# Reading a minibinder's interface with a MazG-like enzyme

Our target was a MazG-like nucleotide pyrophosphohydrolase from Caudoviricetes, or possibly one domain of it: MSVFTDVQKFHDAAEVERPSGPVVHPIPYGVSAHQAKMVAIHLELAATSAFHASKSSPDSVALRRIRLMVEELHETIDAMIKGDLPKIADGLADCGVVNAGTADEYGIDLDAVHALVQDANMAKANPETGKFDKDPAGKIIKPEGWTAPDAAIAELVGVAA

We started from this 75-residue minibinder: GYNFSEVELEELLTDEGAYQFAKALRKAAKAGDMEKLRAAYDRVNQAVEKYSGDPEYAEIVAILKIIRDVTLGLL

The predicted pose of the binder on its target:
Amino acid sequence: MSVFTDVQKFHDAAEVERPSGPVVHPIPYGVSAHQAKMVAIHLELAATSAFHASKSSPDSVALRRIRLMVEELHETIDAMIKGDLPKIADGLADCGVVNAGTADEYGIDLDAVHALVQDANMAKANPETGKFDKDPAGKIIKPEGWTAPDAAIAELVGVAA
Amino acid sequence: GYNFSEVELEELLTDEGAYQFAKALRKAAKAGDMEKLRAAYDRVNQAVEKYSGDPEYAEIVAILKIIRDVTLGLL
């Protein structure tokens, strides 16, 4: 089971529709030119600040990981705003690589953490339907006895719950 | 390229103008070009000082203040 197929399973239980193939803009798109430019400005500034912080403290692993994560997110979102489908696909994959690289340099077993998160998410499903029940506002209802993964994650990474 | 000292202050009040400024700022920061970074600070500060009291431009001026703060941190 990959993270991607696990997320597809979660989306099926949440009844999230998916396109039949790759799309440049999921429908409804709903992003105005103004909204896009405001997001793009803030991403340029975040990338600038992350680069500067990392350059100023070149021995800091944490700042280098922060920089890499900000830069890849910026490039991916820029591609989404521009509607560049090949770059969207490449950027999404690179975000995954950078995310896993950060977990590795933090000593976090990302696969084990993901399994705890996925189990908790799927535990919200109604066992009779395999779907999430929703309140009138559309929020997923947590069944009785459901527990968040927070304590299990804390134990996994060696921090008291 | 981009000339921070010559960009019209009124251009910085537009979404596109502020965006191009922020892109140019990132390029100057990556190049370590301190002369361009000082010019960027001076120019964005001029726009902030000229327009900070004008409610028509309040949203974009708030963005320009953030750009100014980021630029100051590079100097």
């Amino acid at each position: 089971m990959s993270v991607f197929t696990d997320v597809q399973k979660f989306h099926d239980a949440a009844e999230v529709e998916r396109p039949s193939g790759p799309v440049v803009h999921p429908i409804p798109y709903g992003v105005s030119a103004h909204q896009a430019k405001m997001v793009a400005i803030h991403l340029e500034l975040a990338a600038t600040s992350a680069f500067h912080a990392s350059k100023s403290s070149p021995d800091s692993v944490a700042l280098r990981r922060i920089r890499l994560m900000v830069e890849e997110l910026h490039e991916t979102i820029d591609a989404m705003i521009k509607g560049d489908l090949p770059k969207i696909a490449d950027g999404l994959a690179d975000c995954g690589v950078v995310n896993a690289g950060t977990a590795d340099e933090y000593g976090i077993d990302l696969d084990a953490v993901h399994a705890l998160v996925q189990d908790a998410n799927m535990a919200k499903a109604n066992p009779e339907t395999g779907k999430f029940d929703k309140d009138p506002a559309g929020k997923i209802i947590k069944p009785e006895g459901w527990t968040a993964p927070d304590a299990a994650i804390a134990e996994l990474v060696g921090v008291a719950a | 390229g981009y000339n921070f000292s010559e960009v019209e202050l009124e251009e910085l009040l537009t979404d596109e103008g502020a965006y191009q400024f922020a892109k140019a700022l990132r390029k100057a920061a990556k190049a370590g070009d301190m002369e361009k970074l000082r010019a960027a600070y001076d120019r964005v500060n001029q726009a902030v000082e000229k327009y900070s009291g004008d409610p028509e431009y309040a949203e974009i001026v708030a963005i320009l203040k953030i750009i100014r703060d980021v630029t100051l941190g590079l100097l």

The site was a helical surface of the target, with a hydrophobic stretch formed by M38, I41 and L45 and polar residues such as H34, K37, E44 and E71 nearby. The binder met it with helices 2 and 4. Every structure and outcome here was computed, and none was measured in a lab. Mutations always refer to the binder, and each step was built on, and compared with, the best design so far.

## Step 1: K30Y

We began on helix 2, where the binder's K30 packed against the target's F51. The predicted verdict on K30Y was that it stabilized binding, and it was carried forward.

The tyrosine kept that contact and added a hydrogen bond to the target's E71, while the binder's R26 formed a salt bridge with the target's E44. Tyrosine probably suited the spot by offering a ring to one neighbor and a hydroxyl to the other.

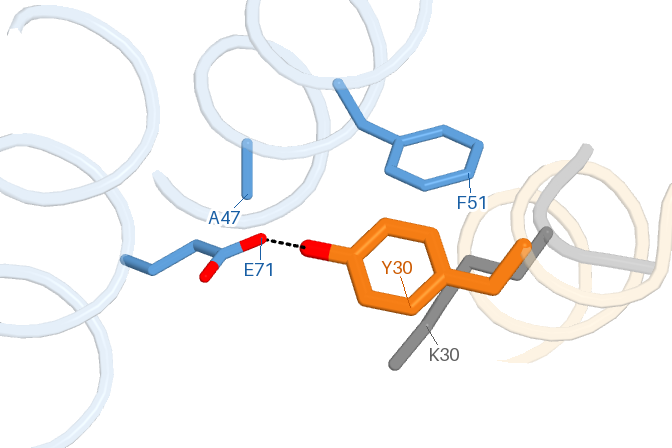
K30Y with the target's A47, F51 and E71, colored as in all close-ups: old side chain gray, new one orange, target residues blue. Here and below, any dashes link polar atoms that lie close in one sampled model; a bond that most other predictions lack is treated as absent in the text.

## Step 2: N45D

The binder's N45, on helix 3, had no steady contact with the target. With N45D, predicted binding was on par with the best design so far, and the mutation was not kept.

The aspartate made no lasting contact either, so the added charge was probably too remote to matter.

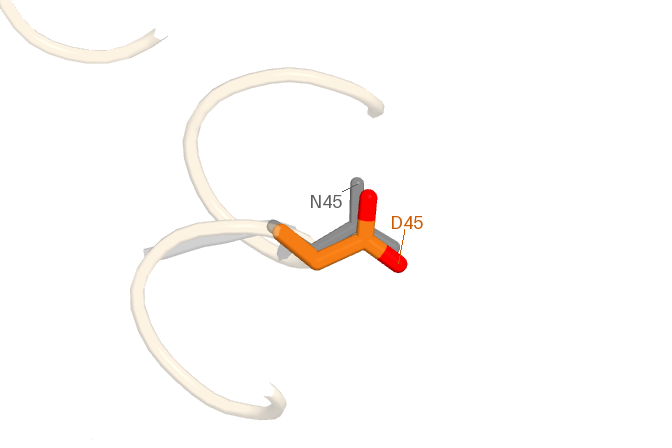
N45D, with no target residue near enough to draw.

## Step 3: L25I and L74K

The binder's L25, on helix 2, only grazed the target's L45, while its L74, on helix 4, packed against the target's T48 and H52. Going by the prediction, I'd call L25I with L74K a loser for binding.

The isoleucine brushed the target's T48, and the lysine found no steady partner. The hydrogen bonds from the binder's Y30 and E59 also disappeared. Losing the leucine's packing was a plausible cause, though the mutations were not separated.

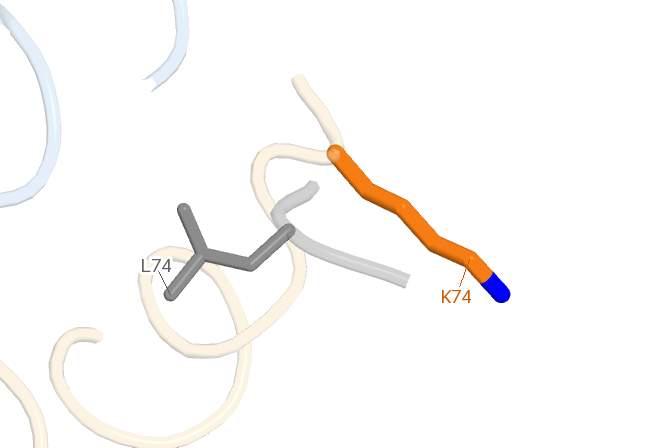
L74K, with the old binder laid onto the new pose and no target residue near enough to draw.

## Step 4: A22D and R26V

On helix 2, the binder's A22 lay against the target's E44, and R26 formed a salt bridge with that glutamate and touched the target's H74. Honestly, the A22D and R26V mutant looked like a big step backward in the prediction.

No reliable bound arrangement emerged. The pair removed a positive charge and added a negative one beside an acidic target residue, so either mutation could have hurt.

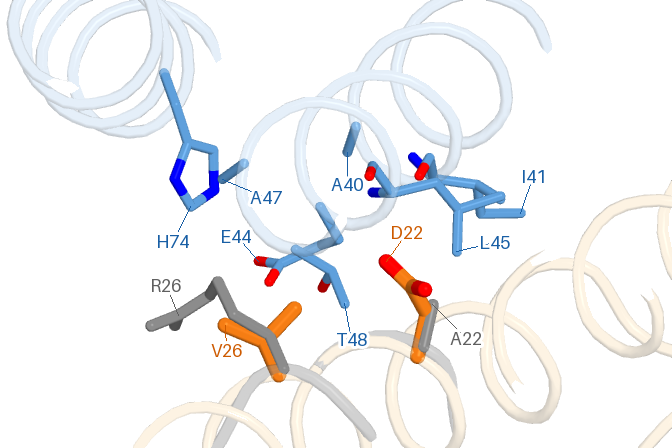
R26V and A22D laid onto the earlier design's pose, with the target's A40, I41, E44, L45, A47, T48 and H74.

## Step 5: Y30F and V70A

The binder's Y30 engaged the target's F51 and E71, and V70, on helix 4, rested on the target's L45. Compared with the best design so far, the binder carrying Y30F and V70A showed a large loss of predicted affinity.

Again, the complex could not be modelled with confidence. Phenylalanine lacks the hydrogen-bonding hydroxyl and alanine offers less packing surface, and both losses may have contributed.

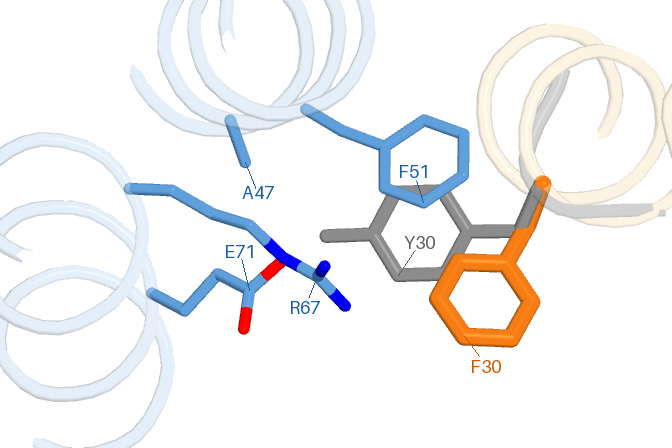
Y30F with the target's A47, F51, R67 and E71.

## Step 6: R26L

Here R26L alone replaced the arginine that met the target's E44 and H74. Its predicted effect on binding was strongly unfavorable.

The binder had no dependable placement on the target. Leucine cannot form a salt bridge, nor could the earlier valine, which suggested that this position needed arginine's charge, its reach, or both.

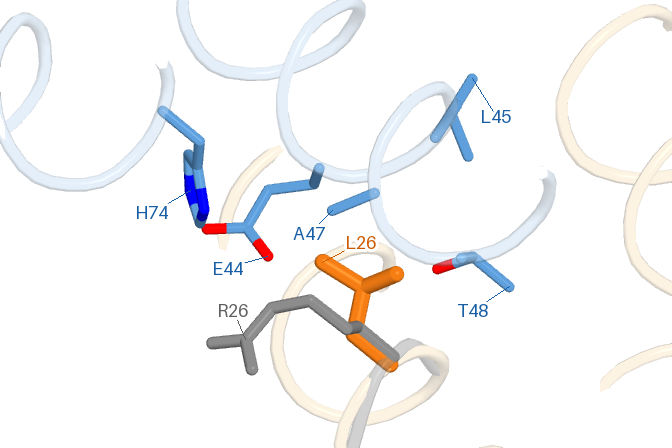
R26L laid onto the earlier design's pose, with the target's E44, L45, A47, T48 and H74.

## Step 7: I63N

On helix 4, the binder's I63 packed against the target's M38 and I41. The computed verdict on I63N was that it destabilized binding.

The asparagine gave up that packing and hydrogen-bonded to the target's H42. A polar bond, which must compete with water, was apparently poor payment for leaving a hydrophobic patch uncovered.

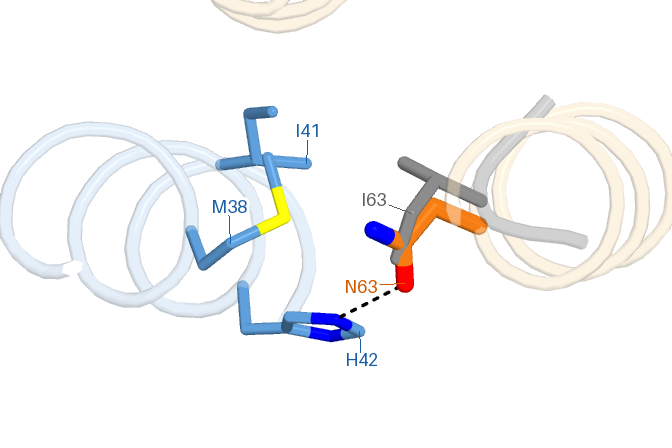
I63N with the target's M38, I41 and H42.

## Step 8: L25Q and I66M

The binder's L25 lightly touched the target's L45, and I66, on helix 4, skimmed the target's H42 and L45. With L25Q and I66M, the binder was predicted to be looser than the best design so far.

The methionine packed on the target's H42, while the glutamine stayed at the fringe. The contacts did not explain the loss, though a polar residue at position 25 might have unsettled the binder's own packing.

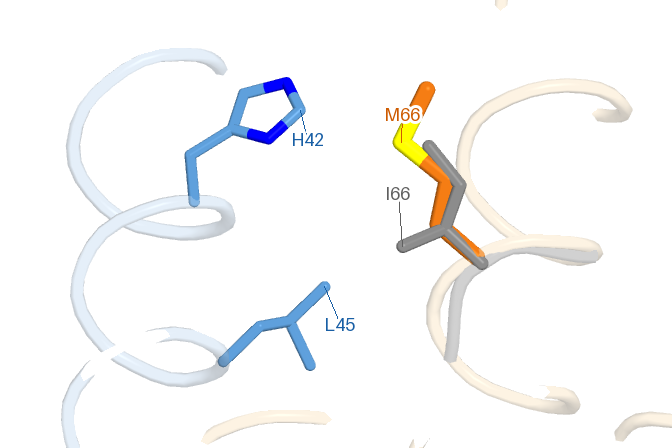
I66M with the target's H42 and L45.

## Step 9: A29T and G73N

The binder's A29, on helix 2, hardly reached the target's T48 and F51, and the backbone of G73, on helix 4, hydrogen-bonded to the target's H52. I'd call A29T with G73N a predicted winner for binding, and both were carried forward.

The threonine packed against the target's T48, while the asparagine only brushed the target's H52 in this model. Threonine may have filled a small gap, and replacing glycine may have steadied the helix, but neither was tried alone.

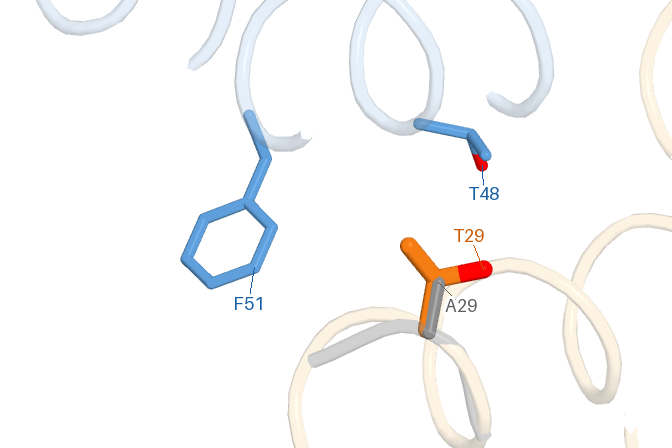
A29T with the target's T48 and F51.

## Step 10: T29V and V70H

The binder's T29 now sat against the target's T48, with V70 still on the target's L45. Frankly, the modelled T29V and V70H mutant looked like a major setback.

Yet the valine packed on the target's T48 and F51, and the histidine touched the target's L45, T48 and S49, hydrogen-bonding to the serine. Added contacts gave no explanation for the loss. Burying a bulky polar ring may have been costly, although T29V could share the blame.

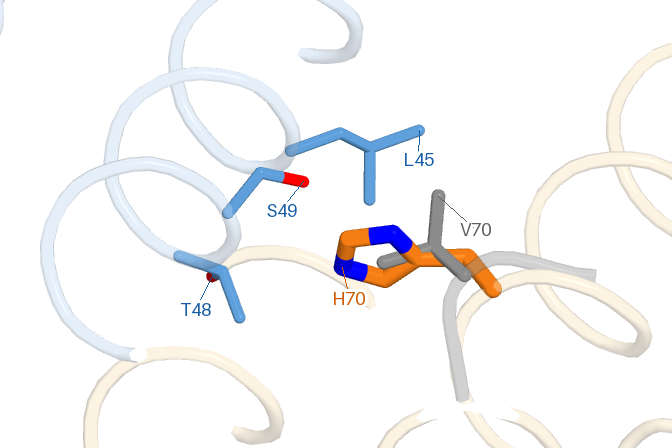
V70H with the target's L45, T48 and S49.

## Step 11: L25I and I63S

The binder's L25 grazed the target's L45 and T48, and I63 covered the target's M38 and I41. Against the best design so far, L25I with I63S brought a steep drop in predicted affinity.

The isoleucine remained marginal, and the serine traded hydrophobic packing for a hydrogen bond to the target's H42. That echoed I63N and pointed toward position 63, though L25I had also appeared in an earlier losing pair.

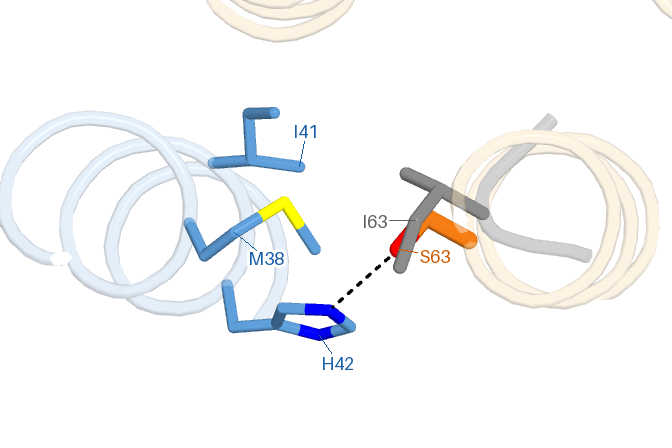
I63S with the target's M38, I41 and H42.

## Step 12: I63V and I66L

Next came I63V and I66L, replacing the isoleucine on the target's M38 and I41 and the one that skimmed the target's H42 and L45. The computed effect on binding was favorable, and both were carried forward.

The valine held on to the target's I41, though not M38, and the leucine settled against the target's L45. The pair probably fitted the hydrophobic stretch better while keeping this face of helix 4 nonpolar. Their separate contributions were unknown.

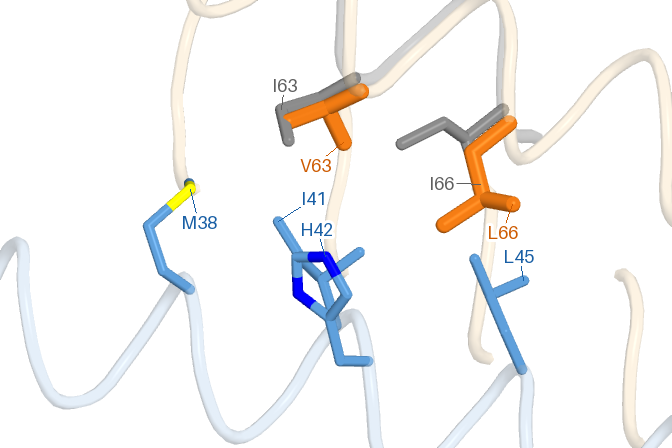
I63V and I66L with the target's M38, I41, H42 and L45.

## Step 13: V70W and N73F

The binder's V70 packed on the target's L45, and in the best design so far the backbone of N73 hydrogen-bonded to the target's H52. V70W with N73F was predicted to destabilize binding severely.

No trustworthy pose was found. Two large aromatic side chains a helical turn apart may simply have lacked room.

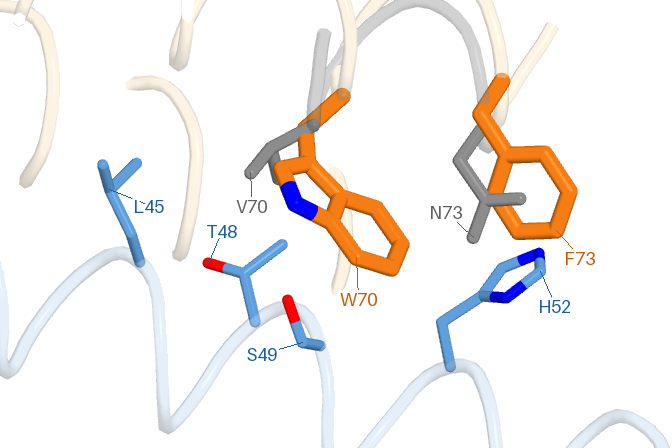
V70W and N73F with the target's L45, T48, S49 and H52.

## Step 14: K23P

The binder's K23, within helix 2, packed on the target's E44 and lay near the like charge of the target's K82. With K23P, the binder was expected to be much looser than the best design so far.

Proline still touched the target's E44, but the binder's Y19 and R26 lost their packing against it. Because proline cannot donate a backbone hydrogen bond, it likely distorted the helix and shifted its neighbors.

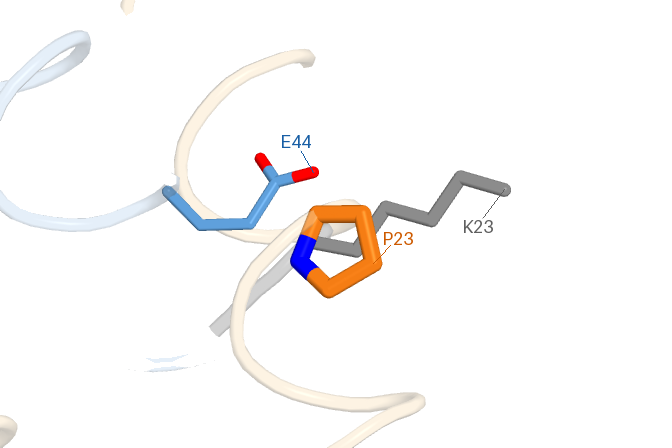
K23P with the target's E44.

## Step 15: A22L and Y30I

The binder's A22 sat against the target's E44, and Y30 spanned the target's F51 and E71. I'd call A22L with Y30I a heavy loser for predicted binding.

The leucine reached the target's I41, E44 and L45, while the isoleucine kept only the contact with the target's F51. The binder's R26 switched its salt bridge from the target's E44 to E71. Crowding at position 22 and the missing hydroxyl at position 30 were both plausible causes.

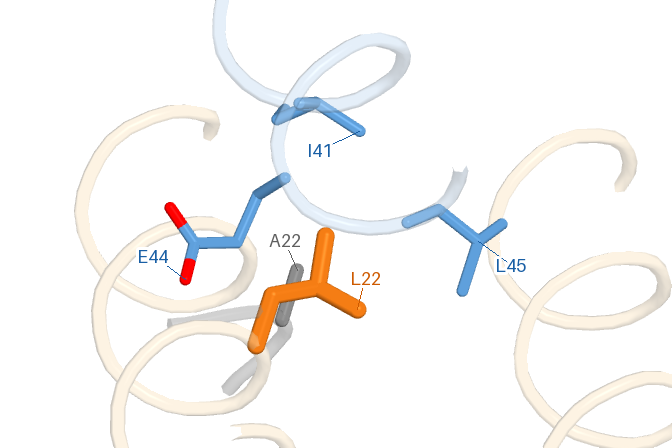
A22L with the target's I41, E44 and L45.

## Step 16: Y30F and L66E

This step paired Y30F, at the tyrosine contacting the target's F51 and E71, with L66E, at the leucine on the target's L45. In the model, the mutant looked like a step backward.

Phenylalanine stayed on the target's F51 without the hydrogen bond, and glutamate exchanged hydrophobic packing for a hydrogen bond to the target's H42. Either could have cost something. The milder loss than in step 5 hinted that V70A had mattered there, though the surrounding design had changed.

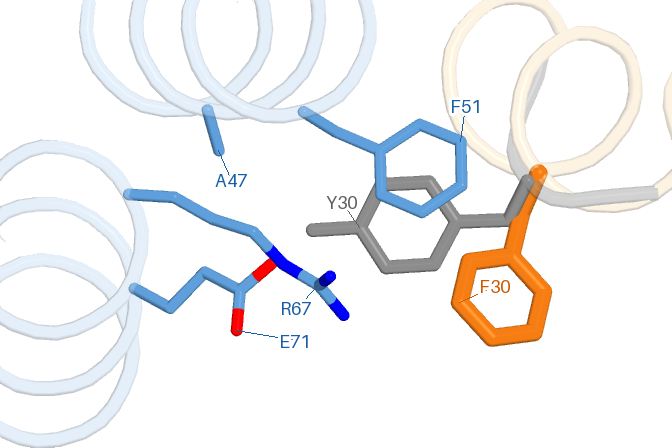
Y30F with the target's A47, F51, R67 and E71.

## Step 17: K23M

K23M replaced the lysine that touched the target's E44 and sat close to the target's K82. Relative to the best design so far, predicted affinity was essentially unchanged, and the lysine stayed.

Methionine kept the packing and removed the like-charge pairing, to no evident benefit. Taken with K23P, this suggested that helical shape mattered more here than charge.

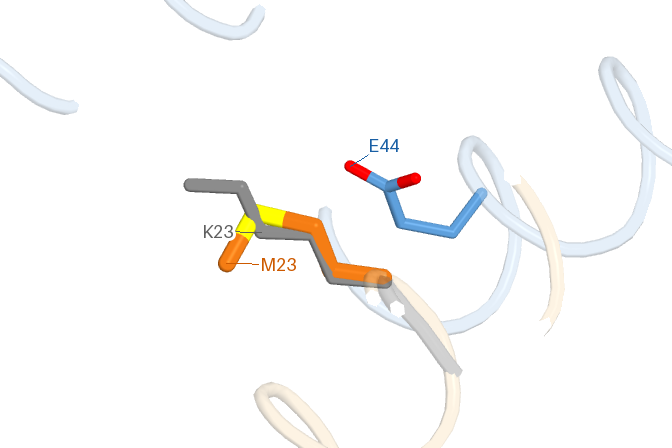
K23M with the target's E44.

## Step 18: Y30V and V70N

Y30V and V70N replaced the binder's tyrosine on the target's F51 and E71 and its valine on the target's L45. The modelled effect on binding was highly unfavorable.

The new valine touched the target's F51 but could not bond to E71. The asparagine packed on the target's L45 and hydrogen-bonded to its S49, while the binder's R26 lost its salt bridge. The new bond apparently could not offset these losses, and the blame could not be divided.

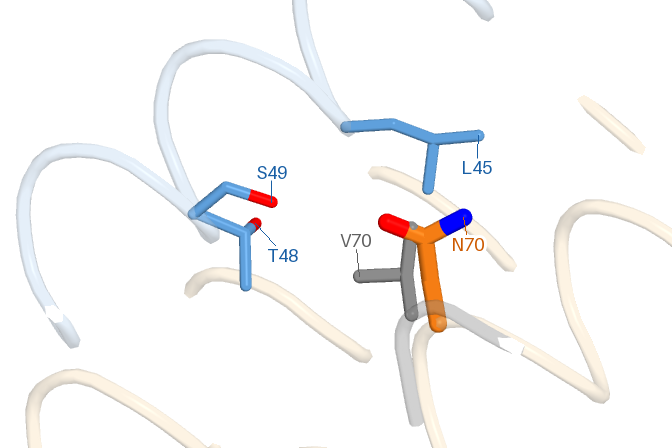
V70N with the target's L45, T48 and S49.

## Step 19: D15H and Y19E

On helix 2, the binder's D15 hydrogen-bonded to the target's H34 and packed on its H34, K37 and M38. The binder's Y19 lay across the target's K37, A40, I41 and E44. The predicted verdict on D15H with Y19E was strongly destabilizing.

Histidine kept the packing but lost the hydrogen bond, and glutamate touched only the target's A40 and I41. Trading a broad ring for a negative charge near the target's E44 probably hurt, though D15H may have too.

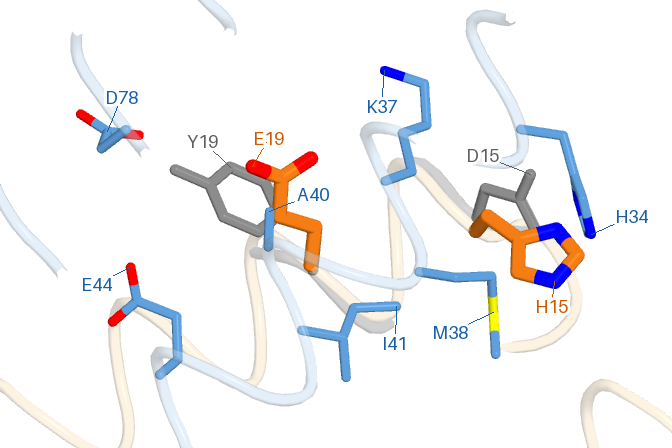
Y19E and D15H with the target's H34, K37, M38, A40, I41, E44 and D78.

## What this target wants

The best design overall came from step 12 and carried A29T, K30Y, I63V, I66L and G73N: GYNFSEVELEELLTDEGAYQFAKALRKATYAGDMEKLRAAYDRVNQAVEKYSGDPEYAEIVAVLKLIRDVTLNLL

Its interface was modelled with confidence, and its predicted binding was far better than that of the starting design.

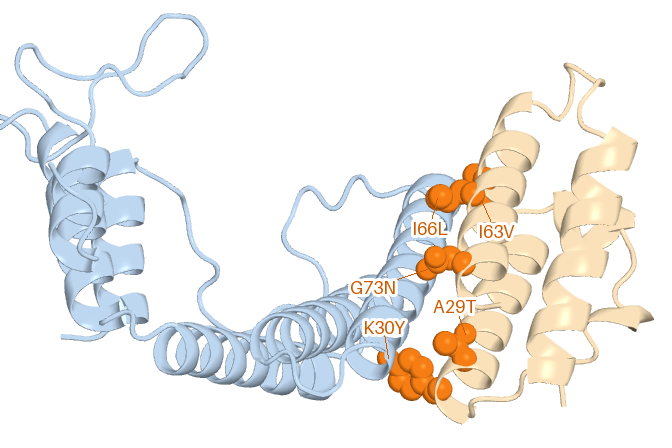
The final complex, with the target pale blue, the binder pale orange and side chains that differ from the start shown as orange spheres.

On the binder's helix 2, the predictions favored arginine at 26, paired with the target's E44, and tyrosine at 30, reaching the target's F51 and E71. Both preferences had support from single mutations. With less certainty, they favored aspartate at 15 by the target's H34, tyrosine at 19 across the target's K37 to E44, a small alanine at 22 and threonine at 29. The binder's E16 and E59 contacted the target's K37 and H34, respectively, but were never varied.

On helix 4, the predictions favored modestly sized aliphatic residues: valine at 63 on the target's I41, leucine at 66 and valine at 70 alongside the unchanged I67 on the target's L45, and leucine at 74 on the target's T48 and H52. Every replacement of the binder's V70 fared far worse, although each came with a second mutation.

The predictions argued against proline within helix 2, bulky residues at binder positions 22 and 70, and polar substitutions along the hydrophobic face of helix 4. New hydrogen bonds to the target's H42 or S49 appeared only in designs predicted to bind less well, so the favored approach was to keep the hydrophobic stretch covered and place polar partners at its edges.